# Nanobody substitutions against a GNAT family N-acetyltransferase

Target, a GNAT family N-acetyltransferase or one domain of it: MATNGAWRIRRAEPDEAGELEELQNRSSTHWGYPPGYFDWAGDARAIPAAYVRNNPVFVLEEAGKSLGFYAFTEEDGDLLLDKLFVDADEIGKGYGKLLWQHAIQTARELGRSEFIVGSDPNAAPFYAAMGAVEYATKPTAEPSWTLHMFRYTLSS

Starting nanobody, numbered sequentially along the chain: QVQLVETGGGLVQAGGSLRLSCAASGNISSIRRMGWFRQAPGKQRELVAAINDDGSAVYADSVKGRFTISRDNTKGSVYLQMNSLKPEDTAVYYCAARTGKTYPLSDEYWGRGTQVTVSS

Backbone model:
């Protein structure tokens, strides 16, 4: 359990899935995703209780208020940092780095040597600054926006 | 690898109807979701409608009640029935498909588009 002043990062509970989905939606609007993209992406935005129950999902909180969260999923042997969001009102306060550092420790505790993250263009500088390495880009619904694929390799 | 080809665009008077078709070829069994996007000159490309392999569909608010998306999973085809067309519907319409992997790992495929022009 990480404690530093008034904030902490803890495992999410399934019954807060709706709150996390709303936080994601507020944060995603702040980052300028193209119109209709999440409707097109379908389940990529959905955070049902089962998602929180079955995956490593962690919340950064202060005084009972959720400030951000991240989530890992696994598909075809790849560990994916599927979500990393800071609430729109809390962006720019260093919480993203705190979530990232906690995610690295979670990946280590899961026995993993690397994980992958897909990034919009606005967040790509963040992942590069955190030491992830871009290995591909993918097209999206918006021709002027590409999805940047990063890999983070854990140090031994 | 999936290729998408749109047909059915054209010129139509306001209030009229058009039916767009999109045929997928290649590894069509991998496709979970298909849809239609549109782009008017000087505008961003925007989602019009999408449909999953189980038939569930979503629509942009601007087209609800006027447009209907449908698909034929065995042919790998998706259709857009456009009724009560307005000049604001004028755009290039693009067919799109996604595989069943979780975003962002899914592959996406895009057609070259078909022009729809609605005259007043």
């Amino acid at each position: 359990m990480a404690t530093n002043g008034a904030w902490r990062i803890r495992r999410a509970e399934p019954d807060e899935a709706g709150e996390l989905e709303e936080l994601q939606n507020r944060s995603s609007t702040h980052w300028g995703y193209p119109p209709g993209y999440f409707d097109w992406a379908g389940d990529a935005r959905a955070i049902p209780a089962a998602y929180v129950r079955n995956n490593p999902v962690f919340v950064l909180e202060e005084a009972g208020k959720s400030l951000g969260f991240y989530a890992f999923t696994e598909e075809d042997g790849d560990l994916l940092l599927d979500k990393l969001f800071v609430d729109a009102d809390e962006i720019g306060k260093g919480y993203g780095k705190l979530l990232w550092q906690h995610a690295i420790q979670t990946a280590r505790e899961l026995g993993r040597s690397e994980f992958i993250v897909g990034s919009d263009p606005n967040a790509a500088p963040f992942y590069a600054a955190m030491g992830a390495v871009e290995y591909a880009t993918k097209p999206t619904a918006e021709p002027s926006w590409t999805l940047h694929m990063f890999r983070y390799t854990l140090s031994s | 690898q999936v290729q998408l080809v749109e047909t059915g665009g054209g010129l139509v008077q306001a209030g009229g109807s058009l039916r767009l078709s999109c045929a997928a070829s290649g590894n069509i069994s991998s496709i979970r979701r298909m849809g239609w996007f549109r782009q008017a000159p000087g505008k961003q490309r925007e989602l019009v409608a999408a449909i999953n392999d189980d038939g569930s569909a979503v629509y942009a608010d601007s087209v609800k009640g006027r447009f209907t998306i449908s698909r034929d999973n065995t042919k790998g085809s998706v259709y857009l029935q456009m009724n009560s067309l307005k000049p604001e519907d004028t755009a290039v319409y693009y067919c799109a498909a996604r595989t069943g992997k979780t975003y962002p790992l899914s592959d996406e495929y895009w057609g070259r588009g078909t022009q729809v022009t609605v005259s007043s």

All structures and binding outcomes here come from computation, not experiment.

## Trial 1: R to I at position 98, K to R at position 101, Y to W at position 103

In the binder's CDR3 loop, R98 rests on target W40, K101 touches target E75 and pairs with D76, and Y103 lies against target Y37, A44 and L147. Do these substitutions reduce predicted affinity?

No, it seems to increase, and all three carry forward. I98 still rests on W40, while R101 hydrogen-bonds to the E75 backbone and forms a salt bridge with D78. W103 hydrogen-bonds to Y37 and adds contacts with target F38 and A41. Arginine's reach and the larger ring may both help, but no substitution can be credited alone.

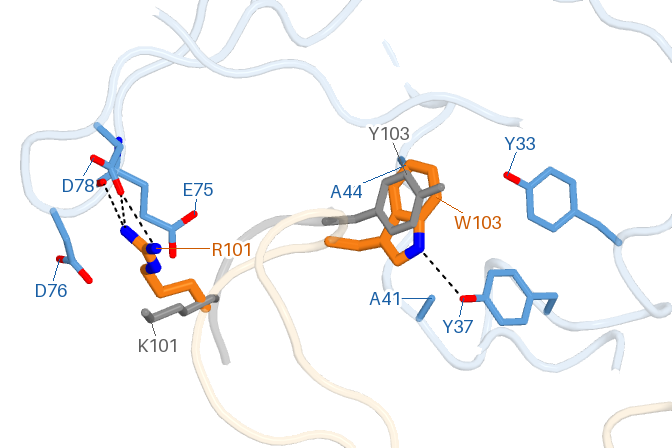
Y to W at position 103 and K to R at position 101 near target Y37, A44, E75 and D78, with old side chains gray, new ones orange and target residues blue. The close-ups each come from a single predicted structure, whose polar contacts are dashed; some don't hold up in repeat predictions, and the text doesn't count them.

## Trial 2: I to W at position 98

Binder I98 sits against target W40. Is there any binding penalty from tryptophan here?

Yes, a penalty is predicted. W98 still touches W40, but binder E46 and L47 lose contacts with the target's P35–G36 loop. The bulky ring may shift how the nanobody sits.

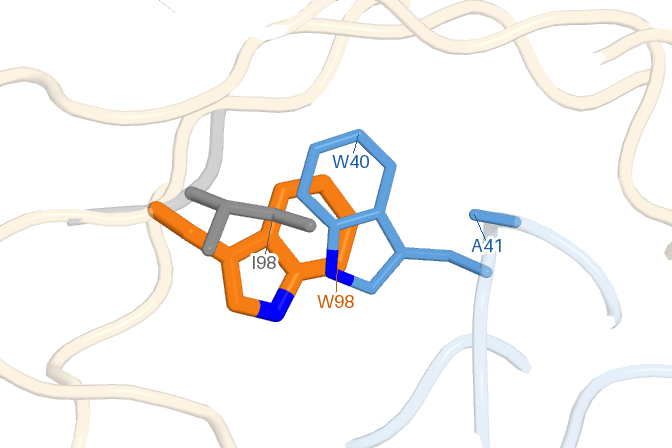
I to W at position 98, beside target W40 and A41.

## Trial 3: I to L at position 98, R to P at position 101, S to Y at position 106

Binder I98 touches target W40, R101 engages the acidic E75, D76 and D78, and the S106 backbone hydrogen-bonds to target K138. Would this variant outcompete the best design so far?

No, it is predicted to lose. L98 and Y106 both reach target A41, and Y106 hydrogen-bonds to Y37, but P101 only grazes the acidic patch. Losing the salt bridge and nearby hydrogen bonds may outweigh those gains.

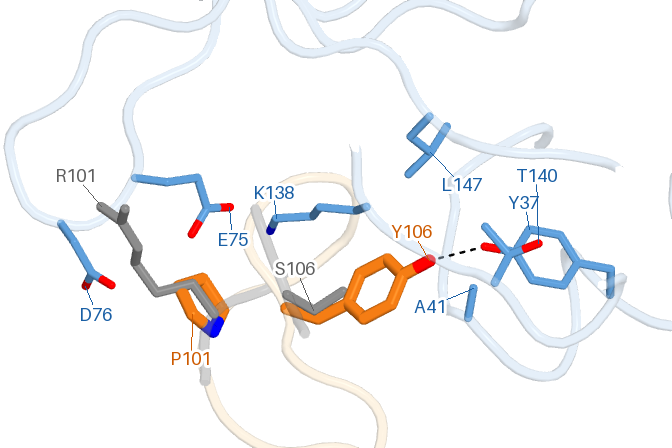
S to Y at position 106 and R to P at position 101, near target Y37, A41, E75 and D76.

## Trial 4: R to L at position 33, P to L at position 104, E to Q at position 108

Binder R33, in CDR1, hydrogen-bonds to the backbone of target D39 and W40. In CDR3, P104 nestles against target L80, G118 and L147, and E108 hydrogen-bonds to target Y37. Does this variant deserve priority?

No, predicted binding falls sharply, and no reliable bound arrangement emerges. Leucine cannot make R33's side-chain hydrogen bonds, but any of the three substitutions could be responsible.

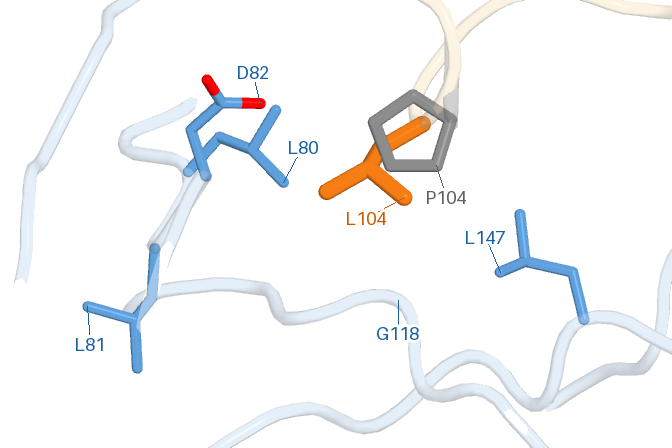
P to L at position 104, near target L80, G118 and L147.

## Trial 5: R to N at position 101

Binder R101 hydrogen-bonds to the backbone of target E75, touches D76 and pairs with D78. What does asparagine do to affinity?

It lowers it, by prediction. N101 keeps only a contact with E75. A short, neutral side chain probably serves this acidic patch less well than a long, positive one.

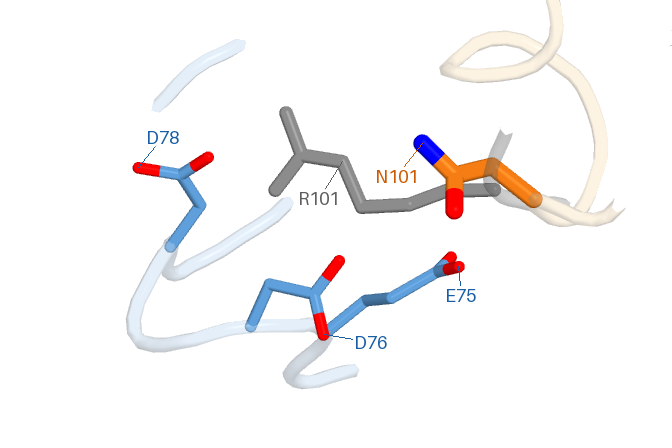
R to N at position 101, facing target E75, D76 and D78.

## Trial 6: G to H at position 35, A to F at position 96, S to T at position 106

Binder G35, in CDR1, just brushes target W40, A96 packs against it, and the S106 backbone bonds to target K138. Would this variant bind any differently from the best design so far?

Yes, far more weakly in the prediction, with no dependable placement on the target. Two new rings may crowd out W40, though their effects cannot be separated from the threonine's.

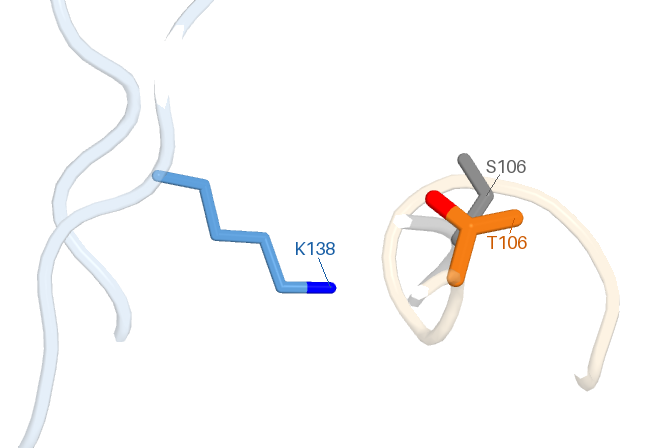
S to T at position 106, beside target K138.

## Trial 7: P to Y at position 104

Binder P104 fits against target L80, G118 and L147, and its backbone hydrogen-bonds to K138. Does tyrosine reduce predicted affinity?

Yes, it seems to drop steeply, and the complex can no longer be modelled with confidence. Proline probably supplies both a compact nonpolar fit and a constrained loop shape.

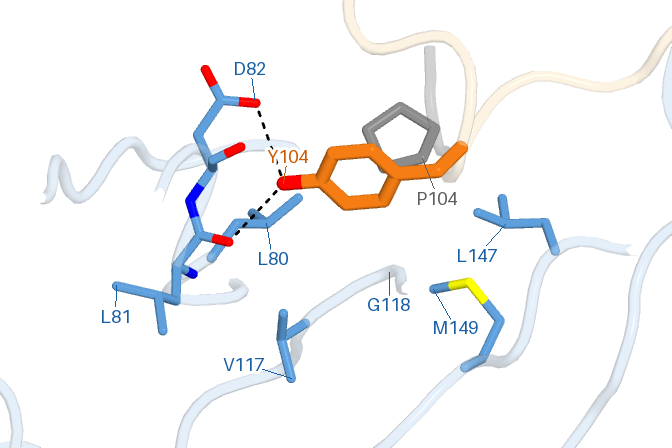
P to Y at position 104, among target L80, D82, G118, L147 and M149.

## Trial 8: A to L at position 50

Binder A50, in CDR2, touches target W40. Does leucine bring a binding penalty?

None; the prediction is a bonus, and L50 joins the best design so far. It contacts target D39 as well as W40, although binder L47 loses its own W40 contact. The longer nonpolar side chain plausibly fills spare room beside the ring.

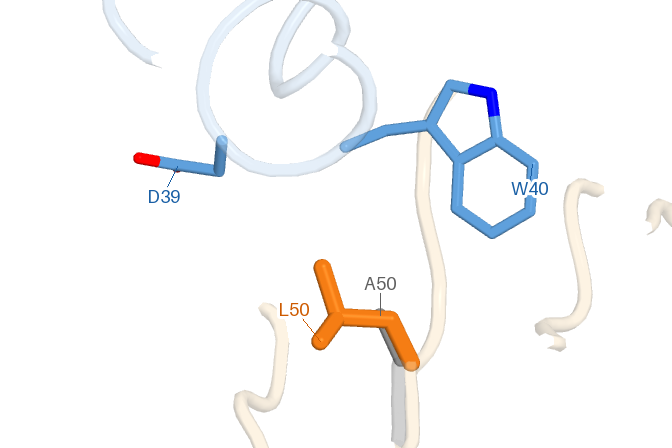
A to L at position 50, beside target D39 and W40.

## Trial 9: G to N at position 35

Binder G35 lies at the very edge of contact with target W40. Would the asparagine variant outcompete the best design so far?

No, it is expected to lose by a wide margin. N35 hardly touches W40 either. Binder R33 stops packing on that ring and Q44 loses contacts with target G32 and P35, despite some CDR3 gains. A side chain here may disturb how neighboring residues surround W40.

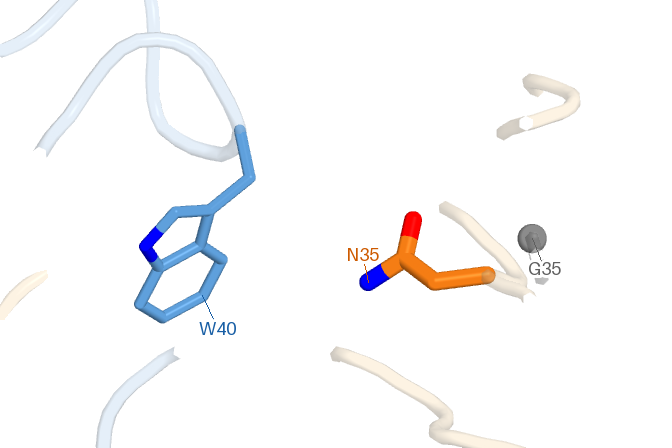
G to N at position 35, near target W40.

## Trial 10: G to N at position 100

Binder G100, in CDR3, has no consistent contact with the target. Should asparagine here get priority?

Yes, predicted binding rises, and N100 is kept. It only skims target E75, so direct contact explains little. Binder R101 trades packing on E75 and D76 for a hydrogen bond to the E75 backbone, and E108 gains one to the backbone of target A141. Replacing flexible glycine may help settle the loop.

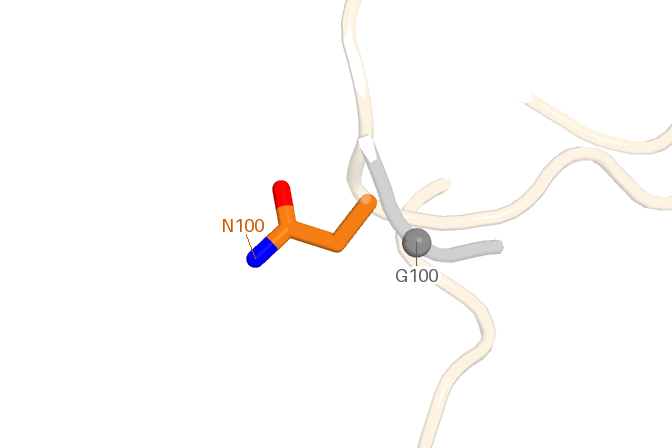
G to N at position 100, with no target residue close enough to draw.

## Trial 11: N to I at position 100, T to K at position 102, D to E at position 107

In CDR3, N100 skims target E75, T102 hydrogen-bonds to it through both backbone and side chain, and D107 pairs with target K138. What do these substitutions do to affinity?

They lower it in the prediction. E107 keeps the salt bridge, but I100 makes no lasting contact and K102 merely leans on E75. The lost hydrogen bonds may be the cost; a positive charge near E75 does not rescue this combination.

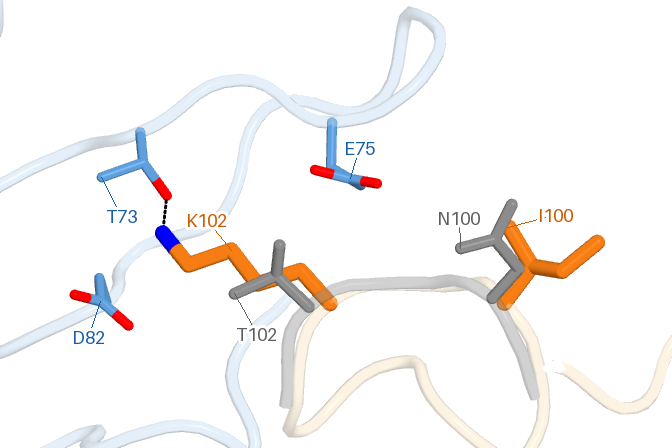
T to K at position 102 and N to I at position 100, near target T73, E75 and D82.

## Trial 12: R to K at position 33, P to G at position 104, E to D at position 108

Binder R33 holds target W40, P104 touches target L80 and L147, and E108 hydrogen-bonds to target Y37 and the A141 backbone. Would these substitutions change how well the design binds?

Yes, much weaker binding is predicted, with no trustworthy docked structure. Both charges survive, but shorter reach, a loop loosened by glycine, or both could be to blame.

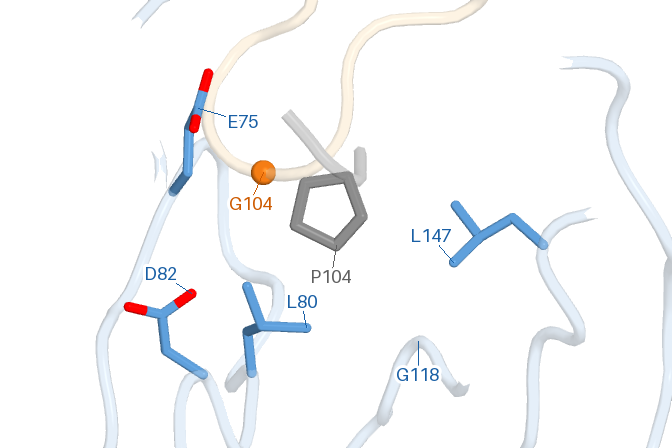
P to G at position 104, with the variant laid onto the earlier design's pose near target L80, G118 and L147.

## Trial 13: L to P at position 105

Binder L105, in CDR3, packs against target E75 and L80, and its backbone bonds to K138. Does proline reduce predicted affinity?

Yes, it seems to decrease greatly. P105 has no stable target contact, and binder R101 loses its salt bridges to target D76 and D78. Proline lacks a backbone NH and restricts the chain, so it probably reshapes the loop as well as removing leucine's packing.

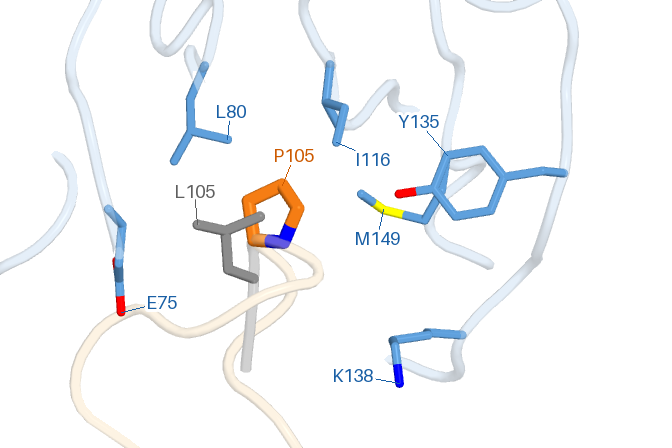
L to P at position 105, near target E75, L80 and K138.

## Trial 14: A to V at position 96, A to D at position 97, P to N at position 104

Binder A96 touches target W40, A97 grazes it, and P104 lies on target L80 and L147. Is there a binding penalty from this set?

Yes, a large one is predicted, and the binder's position becomes uncertain. Losing P104 could suffice, as in trial 7, but added bulk and charge near W40 may contribute.

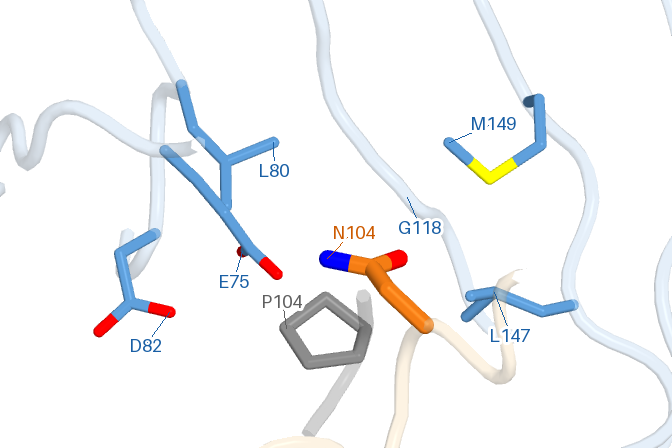
P to N at position 104, near target L80, G118, L147 and M149.

## Trial 15: E to R at position 108

Binder E108 touches target T140 and hydrogen-bonds to Y37 and the A141 backbone. Would the arginine variant outcompete the best design so far?

No, it is predicted to lose badly, with no convincing bound structure. Arginine is longer, reverses the charge and donates hydrogen bonds where glutamate accepts them, which probably mismatches this site.

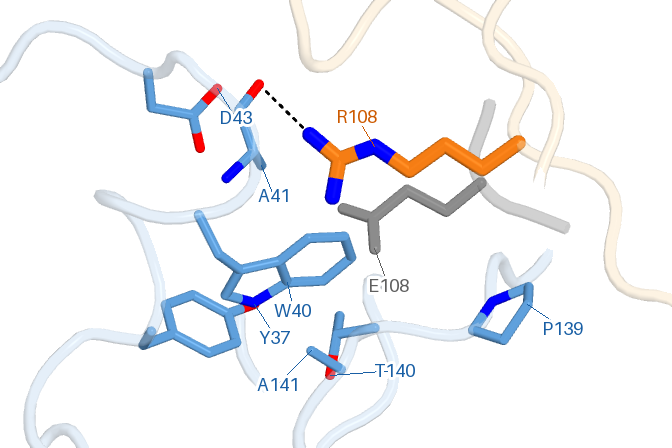
E to R at position 108, near target Y37, T140 and A141.

## Trial 16: L to I at position 50

Binder L50 rests against target D39 and W40. Is the isoleucine variant worth prioritizing?

No, predicted binding falls, so L50 stays. I50 touches the same residues, so the contacts do not explain the drop. Branching nearer the backbone may fit less comfortably.

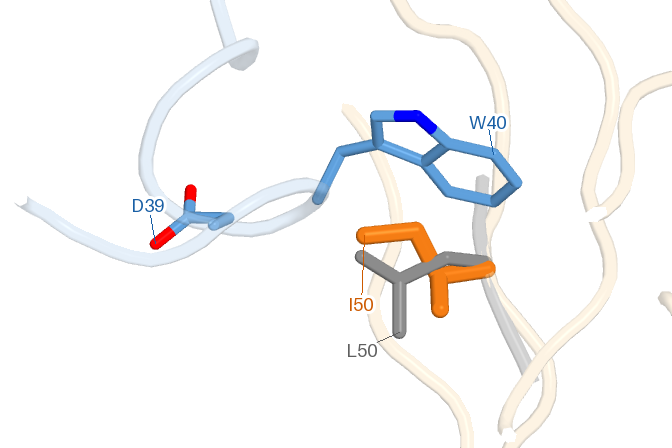
L to I at position 50, beside target D39 and W40.

## The best design overall

The trial 10 design carries L50, I98, N100, R101 and W103. It is predicted to bind far better than the starting nanobody, and its modelled interface is moderately confident.

Final sequence: QVQLVETGGGLVQAGGSLRLSCAASGNISSIRRMGWFRQAPGKQRELVALINDDGSAVYADSVKGRFTISRDNTKGSVYLQMNSLKPEDTAVYYCAAITNRTWPLSDEYWGRGTQVTVSS

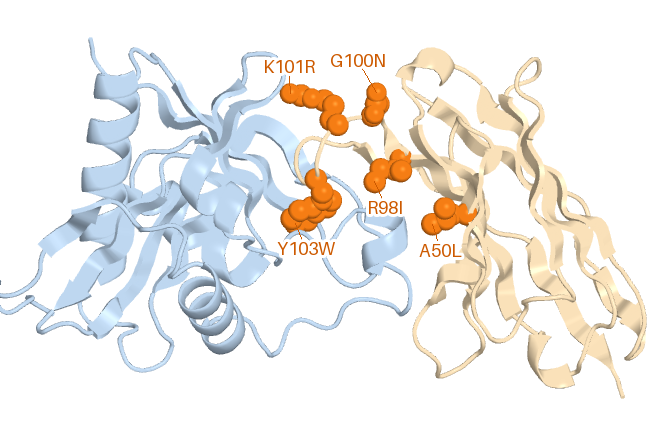
The final complex, with the target pale blue, the binder pale orange and side chains that differ from the start as orange spheres.

## What this target wants from a binder

The predictions favor surrounding target W40 with binder R33 and the nonpolar F37, L50, A96 and I98. Leucine fares better than alanine or isoleucine at position 50. Tryptophan at 98 and a side chain at 35 are disfavored.

At target E75, D76 and D78, the predictions favor the long, positive R101 beside the hydrogen-bonding T102, with N100 probably helping indirectly. Binder W103 offers a large ring to target Y37, A44 and L147, though it is never tested alone.

Binder P104 and L105 cover target L80, and backbone bonds from positions 104 to 106 join the acidic D107 in holding target K138. Binder E108 supplies hydrogen bonds to target Y37 and A141. The predictions favor leaving this stretch intact: avoid replacing P104, putting proline at 105 or reversing the charge at 108.